# Designing a nanobody against RKP

The target is the E3 ubiquitin-protein ligase RKP of Arabidopsis thaliana.

Target sequence: KLHGDLDVSVSQREGISVVHHGVGPPIVGLEEFSICGDIRIVKPPLVLESLALFSSARANACIWKGKWMYEVALETSGIQQLGWATLACPFTDQKGVGDADDSYAFDGRRVSKWNKEAEPYGQSWVAGDVIGCCIDLNCDEIYFYRNGVSLGAAFTGIRKLGPGFGYYPAISLSQGERCELNFGAYPF

Starting nanobody, numbered sequentially along the chain: QVQLQESGGGLVQAGGSLRLSCTTSGFDFKHYAMSWFRQAPGEEREFVGAISWSGGETYYADSVKGRFTISRDNAKNTFYLQMNSLKTEDTAVYYCAADRGWEYTSPSEYDYWGQGTQVTVSS

Here is the predicted structure of the unmutated complex.
Amino acid sequence: KLHGDLDVSVSQREGISVVHHGVGPPIVGLEEFSICGDIRIVKPPLVLESLALFSSARANACIWKGKWMYEVALETSGIQQLGWATLACPFTDQKGVGDADDSYAFDGRRVSKWNKEAEPYGQSWVAGDVIGCCIDLNCDEIYFYRNGVSLGAAFTGIRKLGPGFGYYPAISLSQGERCELNFGAYPF
Amino acid sequence: QVQLQESGGGLVQAGGSLRLSCTTSGFDFKHYAMSWFRQAPGEEREFVGAISWSGGETYYADSVKGRFTISRDNAKNTFYLQMNSLKTEDTAVYYCAADRGWEYTSPSEYDYWGQGTQVTVSS
């Protein structure tokens, strides 16, 4: 298992990186009041299931500098869009992570990366896979891992703004899709 | 507010051609696989063909392979069925259907449906 963003995860838990590189609570969770669609949430562990045709959610923390990683353990293997979005990124019943230019997603069912449009990227996924979602704002890159193995840089030259405009972990789920999120509460 | 509207149906002689269109609105078309189904009186809906969300893959029922061609235009949010060499057994109401991301042969898998357009092939 790759721990490539351990520094960001440790800093998020201790609160230091959040103060200097982002904003959010000491223990990162889901921003439940801004969920678009209908998501059933089980805690602990943090397990999400979309009950609507298409649902989207953000974590309650973001960064605008440095590196951060979170993991998604897939319980189902259908259409999910996993990645990063700004606070202003609109989520609707038809648009989620990667559908606007200020969001970026990997979708292993369709083997594509999304930033307004799709391009081929990555590998197909299966239930039981663990997807690492990494943002590196030192290099302005987003990349993904499957079961600890890099899929390569998905996006380069990503849009970067200063403090107060950062990137949140964000996911979108088609109906019936389930996953478990790890924002750093357990080892990656 | 999701709408799928078929058009282009009508009466045609056997051996002739028709082109059906399915104009869509209210969803983000580029994410959706699109399919044509047909239903003759007294029969269940039958898969005709499908096209993937990206347009890169197409699928056809054996009964229409080589005669029917499906395509999509994501800029116009429109999905097409070109029917050539029509036979009397092609007479049916034709429906377009949409599913986010996938193409299926089973009608129960599709999220959204049009109201259908009649195609009648006379001998």
């Amino acid at each position: 298992k790759l721990h490539g963003d351990l520094d960001v995860s440790v800093s998020q838990r201790e609160g230091i990186s959040v103060v200097h590189h982002g904003v959010g609570p000491p223990i990162v969770g889901l921003e439940e009041f801004s969920i678009c669609g209908d998501i059933r949430i089980v805690k602990p562990p943090l397990v999400l299931e979309s009950l609507a045709l298409f649902s989207s959610a953000r974590a309650n923390a973001c960064i605008w500098k440095g590196k951060w990683m979170y993991e998604v353990a897939l319980e189902t293997s259908g259409i999910q869009q996993l990645g990063w979005a700004t606070l202003a990124c609109p989520f609707t019943d038809q648009k989620g992570v990667g559908d606007a230019d200020d969001s970026y997603a990997f979708d292993g069912r369709r083997v594509s990366k999304w930033n307004k449009e799709a391009e081929p990227y990555g590998q197909s996924w299966v239930a039981g896979d663990v997807i690492g979602c990494c943002i590196d704002l030192n290099c302005d890159e987003i990349y993904f891992y499957r079961n600890g193995v890099s899929l390569g840089a998905a996006f380069t030259g990503i849009r970067k703004l200063g403090p107060g405009f950062g990137y949140y972990p964000a996911i979108s789920l088609s109906q019936g899709e389930r996953c478990e999120l790890n924002f750093g509460a357990y080892p990656f | 507010q999701v709408q799928l509207q078929e058009s282009g149906g009508g009466l045609v002689q056997a051996g002739g051609s028709l082109r059906l269109s399915c104009t869509t609105s209210g969803f983000d078309f580029k994410h959706y696989a699109m399919s044509w189904f047909r239903q003759a009186p007294g029969e269940e809906r039958e898969f005709v063909g499908a096209i993937s969300w990206s347009g890169g893959e197409t699928y056809y029922a054996d009964s229409v392979k080589g005669r029917f061609t499906i395509s999509r235009d994501n800029a116009k949010n429109t999905f097409y069925l070109q029917m050539n060499s029509l036979k009397t057994e092609d007479t049916a109401v034709y429906y377009c259907a949409a599913d986010r991301g996938w193409e299926y042969t089973s009608p129960s898998e599709y999220d959204y449906w049009g109201q259908g357009t009649q195609v009648t092939v006379s001998s």

All structures and outcomes here are computed predictions, untested by experiment.

## Mutant 1: Y32N/D111I

The binder's Y32, in CDR1, hydrogen-bonds to target Q94, and its D111, in CDR3, rests against target L53. What does Y32N/D111I do?

Prediction: Binding is far weaker, and the starting design remains the incumbent, the best so far. No reliable pose emerges. The shorter asparagine may fail to reach Q94, but either change could be responsible.

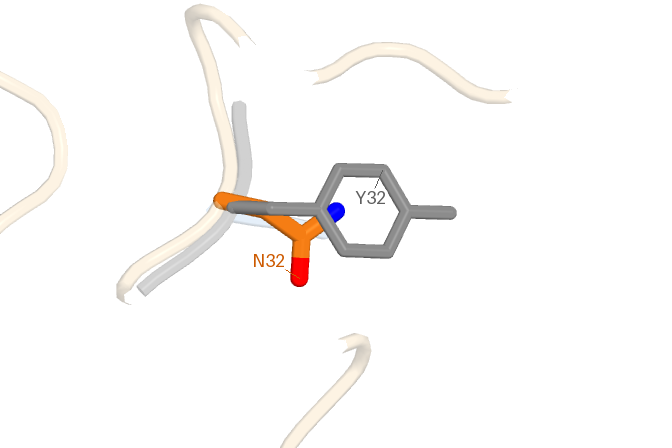
Y32N with the old binder overlaid on the new pose; old side chains are gray, new ones orange, and target residues, when close enough to draw, blue. Here and below, any dashes link polar atoms that lie close in one sampled model; the discussion ignores those that don't recur across predictions.

## Mutant 2: F27Q/H31F/Y32Q

In CDR1, F27 and Y32 contact target Q94, while H31 hydrogen-bonds to target D99 and R110 and lies against W114. How does F27Q/H31F/Y32Q fare?

Prediction: The mutant binds far more weakly and is dropped. Its placement is uncertain. Phenylalanine cannot make histidine's side-chain hydrogen bonds, which may compound the loss of the rings beside Q94.

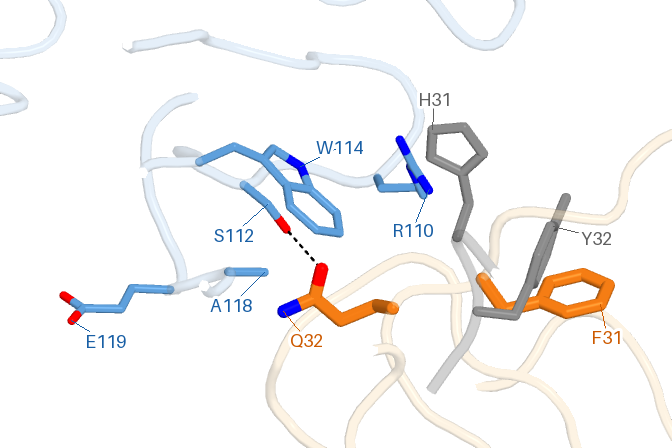
H31F/Y32Q, old binder overlaid on the new pose, with target R110, S112, W114, A118 and E119.

## Mutant 3: M34F/A98T/W102L

The binder's M34 (CDR1) and A98 (CDR3) make no lasting target contact, while W102 (CDR3) leans on target R109. What follows from M34F/A98T/W102L?

Prediction: Binding is stronger, making this the incumbent. L102 keeps the R109 contact and adds target I79, while F34 and T98 stay out of steady contact. Leucine may fit the aliphatic I79 better than tryptophan does, though its contribution is not isolated.

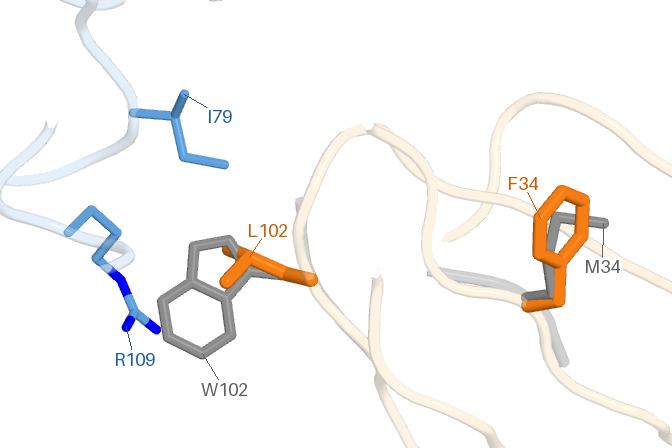
W102L and M34F, with target I79 and R109.

## Mutant 4: F27V/Y32L

The binder's F27 sits against target Q94, and Y32 hydrogen-bonds to it. What happens when F27V/Y32L makes both aliphatic?

Prediction: Binding weakens, so the incumbent stays. V27 only grazes Q94, L32 has no stable partner, and binder L102 loses target I79. The smaller side chains probably cover Q94 poorly, and leucine has no hydroxyl to offer its amide.

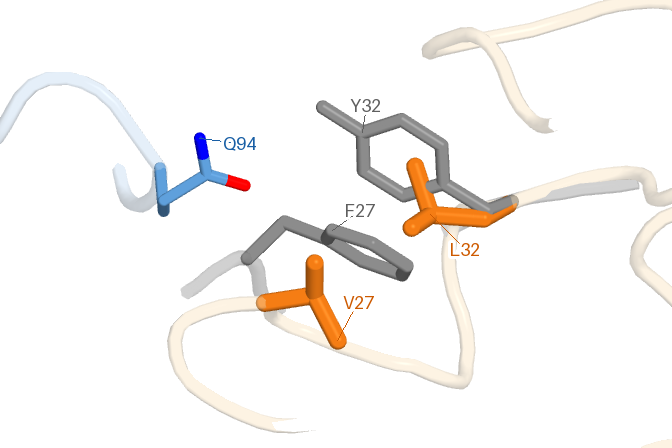
F27V/Y32L, with target Q94.

## Mutant 5: D28Q/L102E

CDR1's D28 forms a salt bridge with target K95 and a backbone hydrogen bond to Q94, though it lies near the target's acidic D99. Binder L102 touches target I79 and R109. What does D28Q/L102E bring?

Prediction: Binding is weaker, and neither change is kept. Q28 still contacts Q94 and K95, without the salt bridge. E102 retains both neighbors and pairs with R109's charge. Binder K30 gains a salt bridge to target E117 but leaves W114, and binder H31 loses its packing against D99. The new charge pairs apparently do not repay these losses.

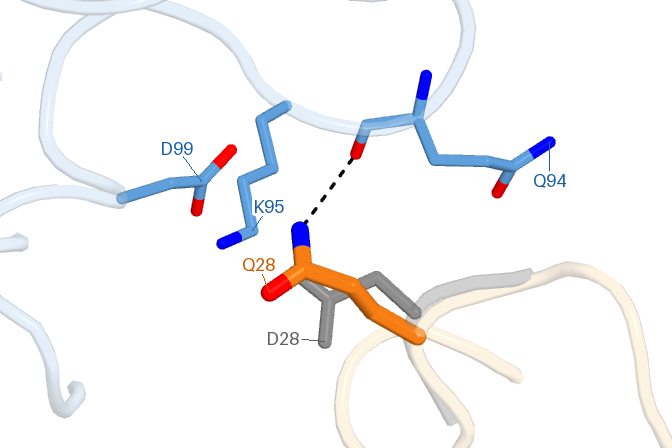
D28Q, with target Q94, K95 and D99.

## Mutant 6: Y59D/T98A/E103R

The binder's Y59 (CDR2), T98 and E103 (CDR3) have no consistent target partners. Does Y59D/T98A/E103R matter?

Prediction: Binding is far stronger, and this mutant becomes the incumbent. The new residues also lack target partners, but binder Y32 now lies against target Q94 in place of F27. An indirect effect on loop shape is plausible, although this mutant alone cannot assign it to one change.

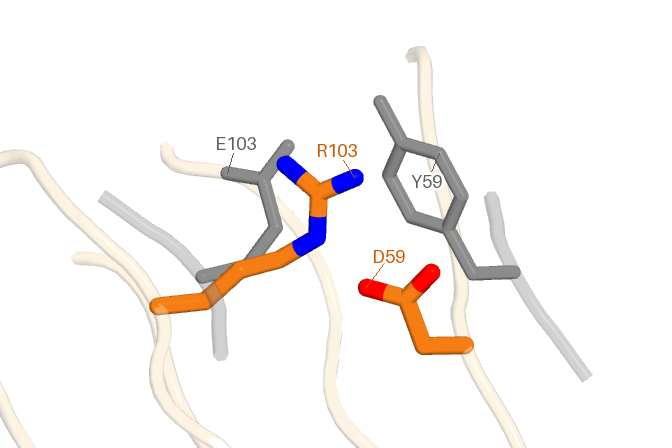
Y59D and E103R, with no target residue near enough to draw.

## Mutant 7: R103Y/S108D/E109R

In the binder's CDR3, R103, S108 and E109 do not steadily engage RKP. How does redistributing charge with R103Y/S108D/E109R turn out?

Prediction: Binding is about the same, and the incumbent holds. The replacements do not engage RKP either, which probably explains the tolerance.

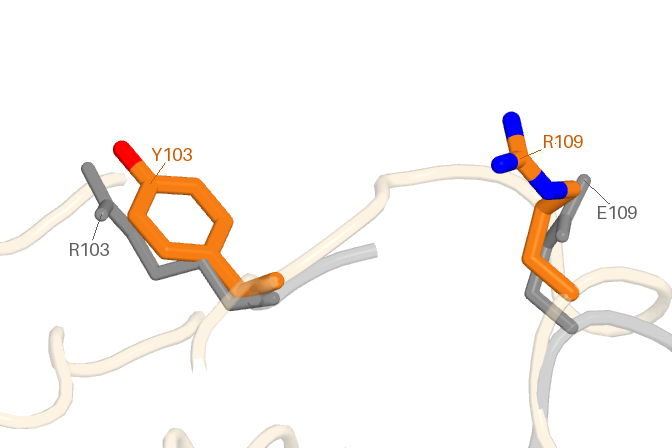
The binder's R103Y and E109R, with no target residue in range.

## Mutant 8: L102I/R103Y

Binder L102 meets target I79 and R109, while R103 has no regular partner. What is the effect of L102I/R103Y?

Prediction: Little changes in binding, so the incumbent remains. I102 touches only R109, and Y103 finds no partner. The I79 contact therefore seems dispensable here.

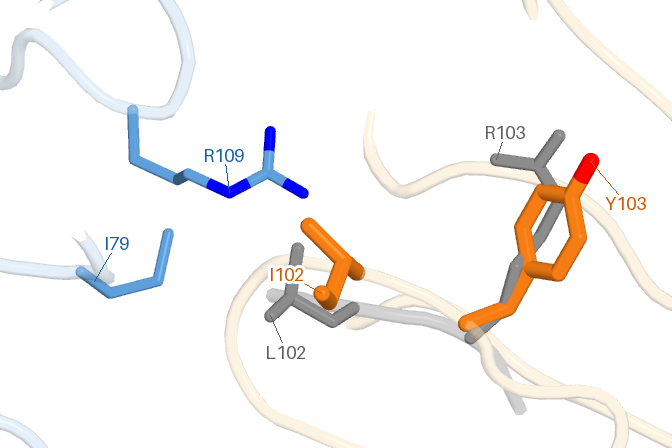
L102I/R103Y, with target I79 and R109.

## Mutant 9: D59Y/R103E/S108D

The binder's D59, R103 and S108 all lack lasting target contacts. What comes of D59Y/R103E/S108D, which restores two starting residues and adds an aspartate?

Prediction: Binding is essentially level with the incumbent, which is retained. None of the new side chains settles against RKP.

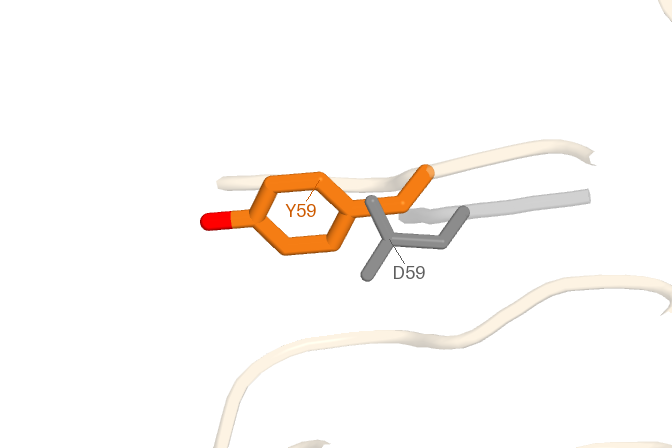
D59Y, with no target residue close enough to show.

## Mutant 10: R103H

Binder R103 makes no persistent contact with RKP. What does R103H do alone?

Prediction: Binding is roughly unchanged, and arginine stays. Histidine is likewise unengaged, suggesting that a positive charge here matters little.

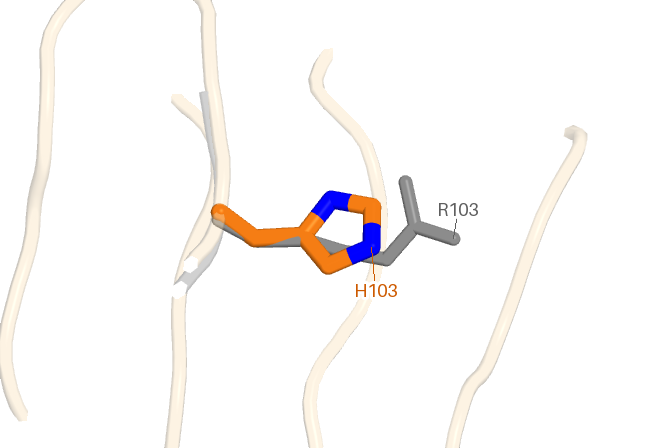
R103H, with no target residue in range.

## Mutant 11: D59Y/R103E

Neither D59 nor R103 of the binder has a steady target partner. How does D59Y/R103E fare with S108 left in place?

Prediction: Binding strengthens, giving a new incumbent. Y59 and E103 make no stable contacts that would explain the gain. This design differs from mutant 3 only by T98A, so alanine accounts for its advantage over that mutant, perhaps by fitting better at the base of CDR3. Comparison with mutant 9 suggests that S108D carries a cost in this background.

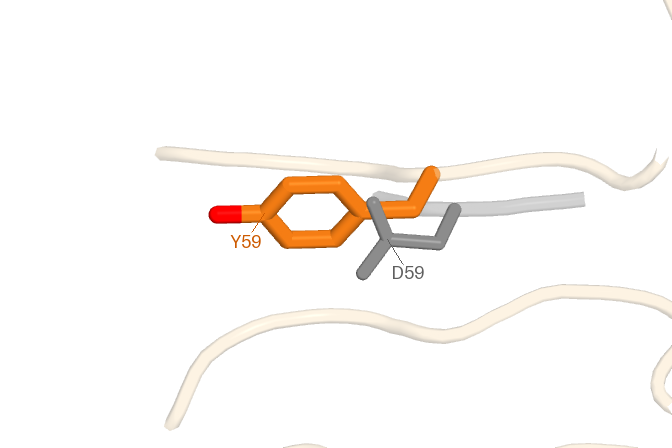
D59Y, with no target residue near enough to draw.

## Mutant 12: W53E/R100A

CDR2's W53 lies against target R110, W114 and A118. CDR3's R100 touches target F54, hydrogen-bonds to Q81 and the Q94 backbone, and forms a salt bridge with D99, despite the nearby positive R110. What results from W53E/R100A?

Prediction: Binding is far weaker, with no dependable pose, and the incumbent stands. Losing both a broad aromatic surface and arginine's polar network probably removes much of the anchoring, though the changes cannot be weighed separately.

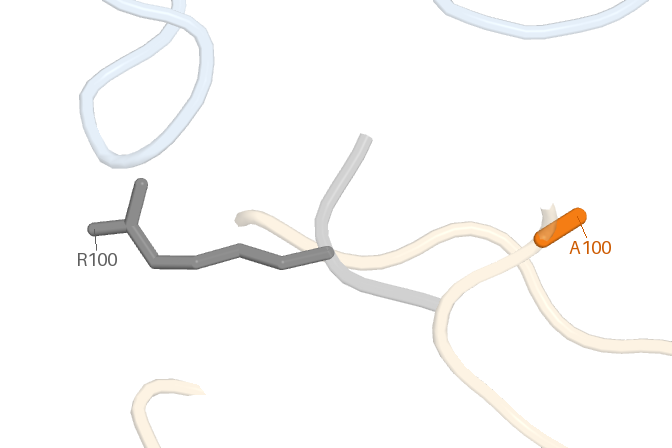
R100A, old binder overlaid on the new pose, with no target residue in range.

## Mutant 13: S35G/P107A/S108D

The binder's S35 (CDR1), P107 and S108 (CDR3) form no sustained target contacts. Does S35G/P107A/S108D shift anything?

Prediction: Binding stays much the same, and the changes are not carried forward. The new residues remain unengaged. Binder K30 loses a hydrogen bond to the backbone of target K116, apparently at little cost.

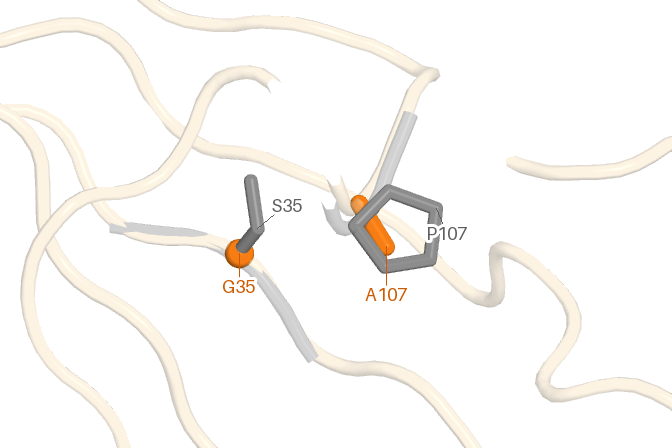
S35G and P107A, with no target residue close enough to show.

## Mutant 14: Y32H

Binder Y32 both hydrogen-bonds to target Q94 and rests against it. What happens with the smaller polar ring of Y32H?

Prediction: This single change leaves binding far weaker, so tyrosine stays. H32 scarcely reaches Q94, and binder D28 loses its hold on Q94 and its packing against target K95. Binder F27 and Y112 pick up Q94 contacts without compensating. Tyrosine's length and hydroxyl probably help seat this stretch of CDR1.

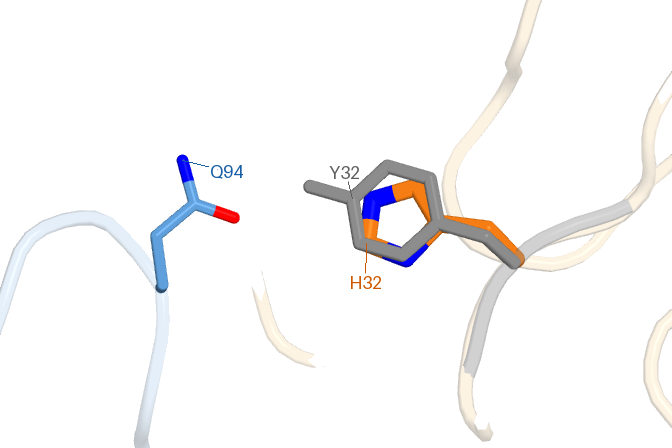
Y32H, with target Q94.

## What RKP wants from a binder

The best design overall is mutant 11, which differs from the start only by M34F/W102L and has far stronger predicted binding.

Final sequence: QVQLQESGGGLVQAGGSLRLSCTTSGFDFKHYAFSWFRQAPGEEREFVGAISWSGGETYYADSVKGRFTISRDNAKNTFYLQMNSLKTEDTAVYYCAADRGLEYTSPSEYDYWGQGTQVTVSS

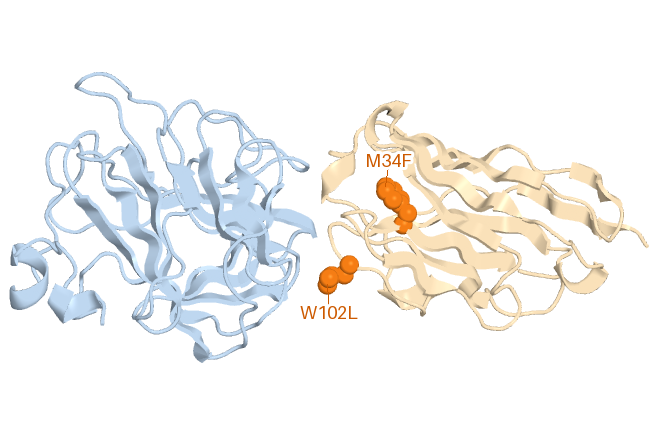
The final complex, with the target pale blue, the binder pale orange and side chains that differ from the start as orange spheres.

The predictions favor a CDR1 with tyrosine at 32 against target Q94, the most directly supported preference. They also favor keeping an acidic D28 beside target K95 and a hydrogen-bonding H31 at target D99 and R110. In the other loops, they favor an aromatic W53 against target R110, W114 and A118, and a long, positive R100 reaching target Q81 and D99, with binder D111 and Y112 covering target L53.

A branched aliphatic residue at binder position 102, beside target R109, does well together with F34, and position 98 is better as alanine than threonine. Position 103 tolerates varied side chains. The changes to avoid, by these predictions, are shortening Y32, removing W53 and R100 together, and trading the D28 salt bridge and nearby packing for new charge pairs elsewhere.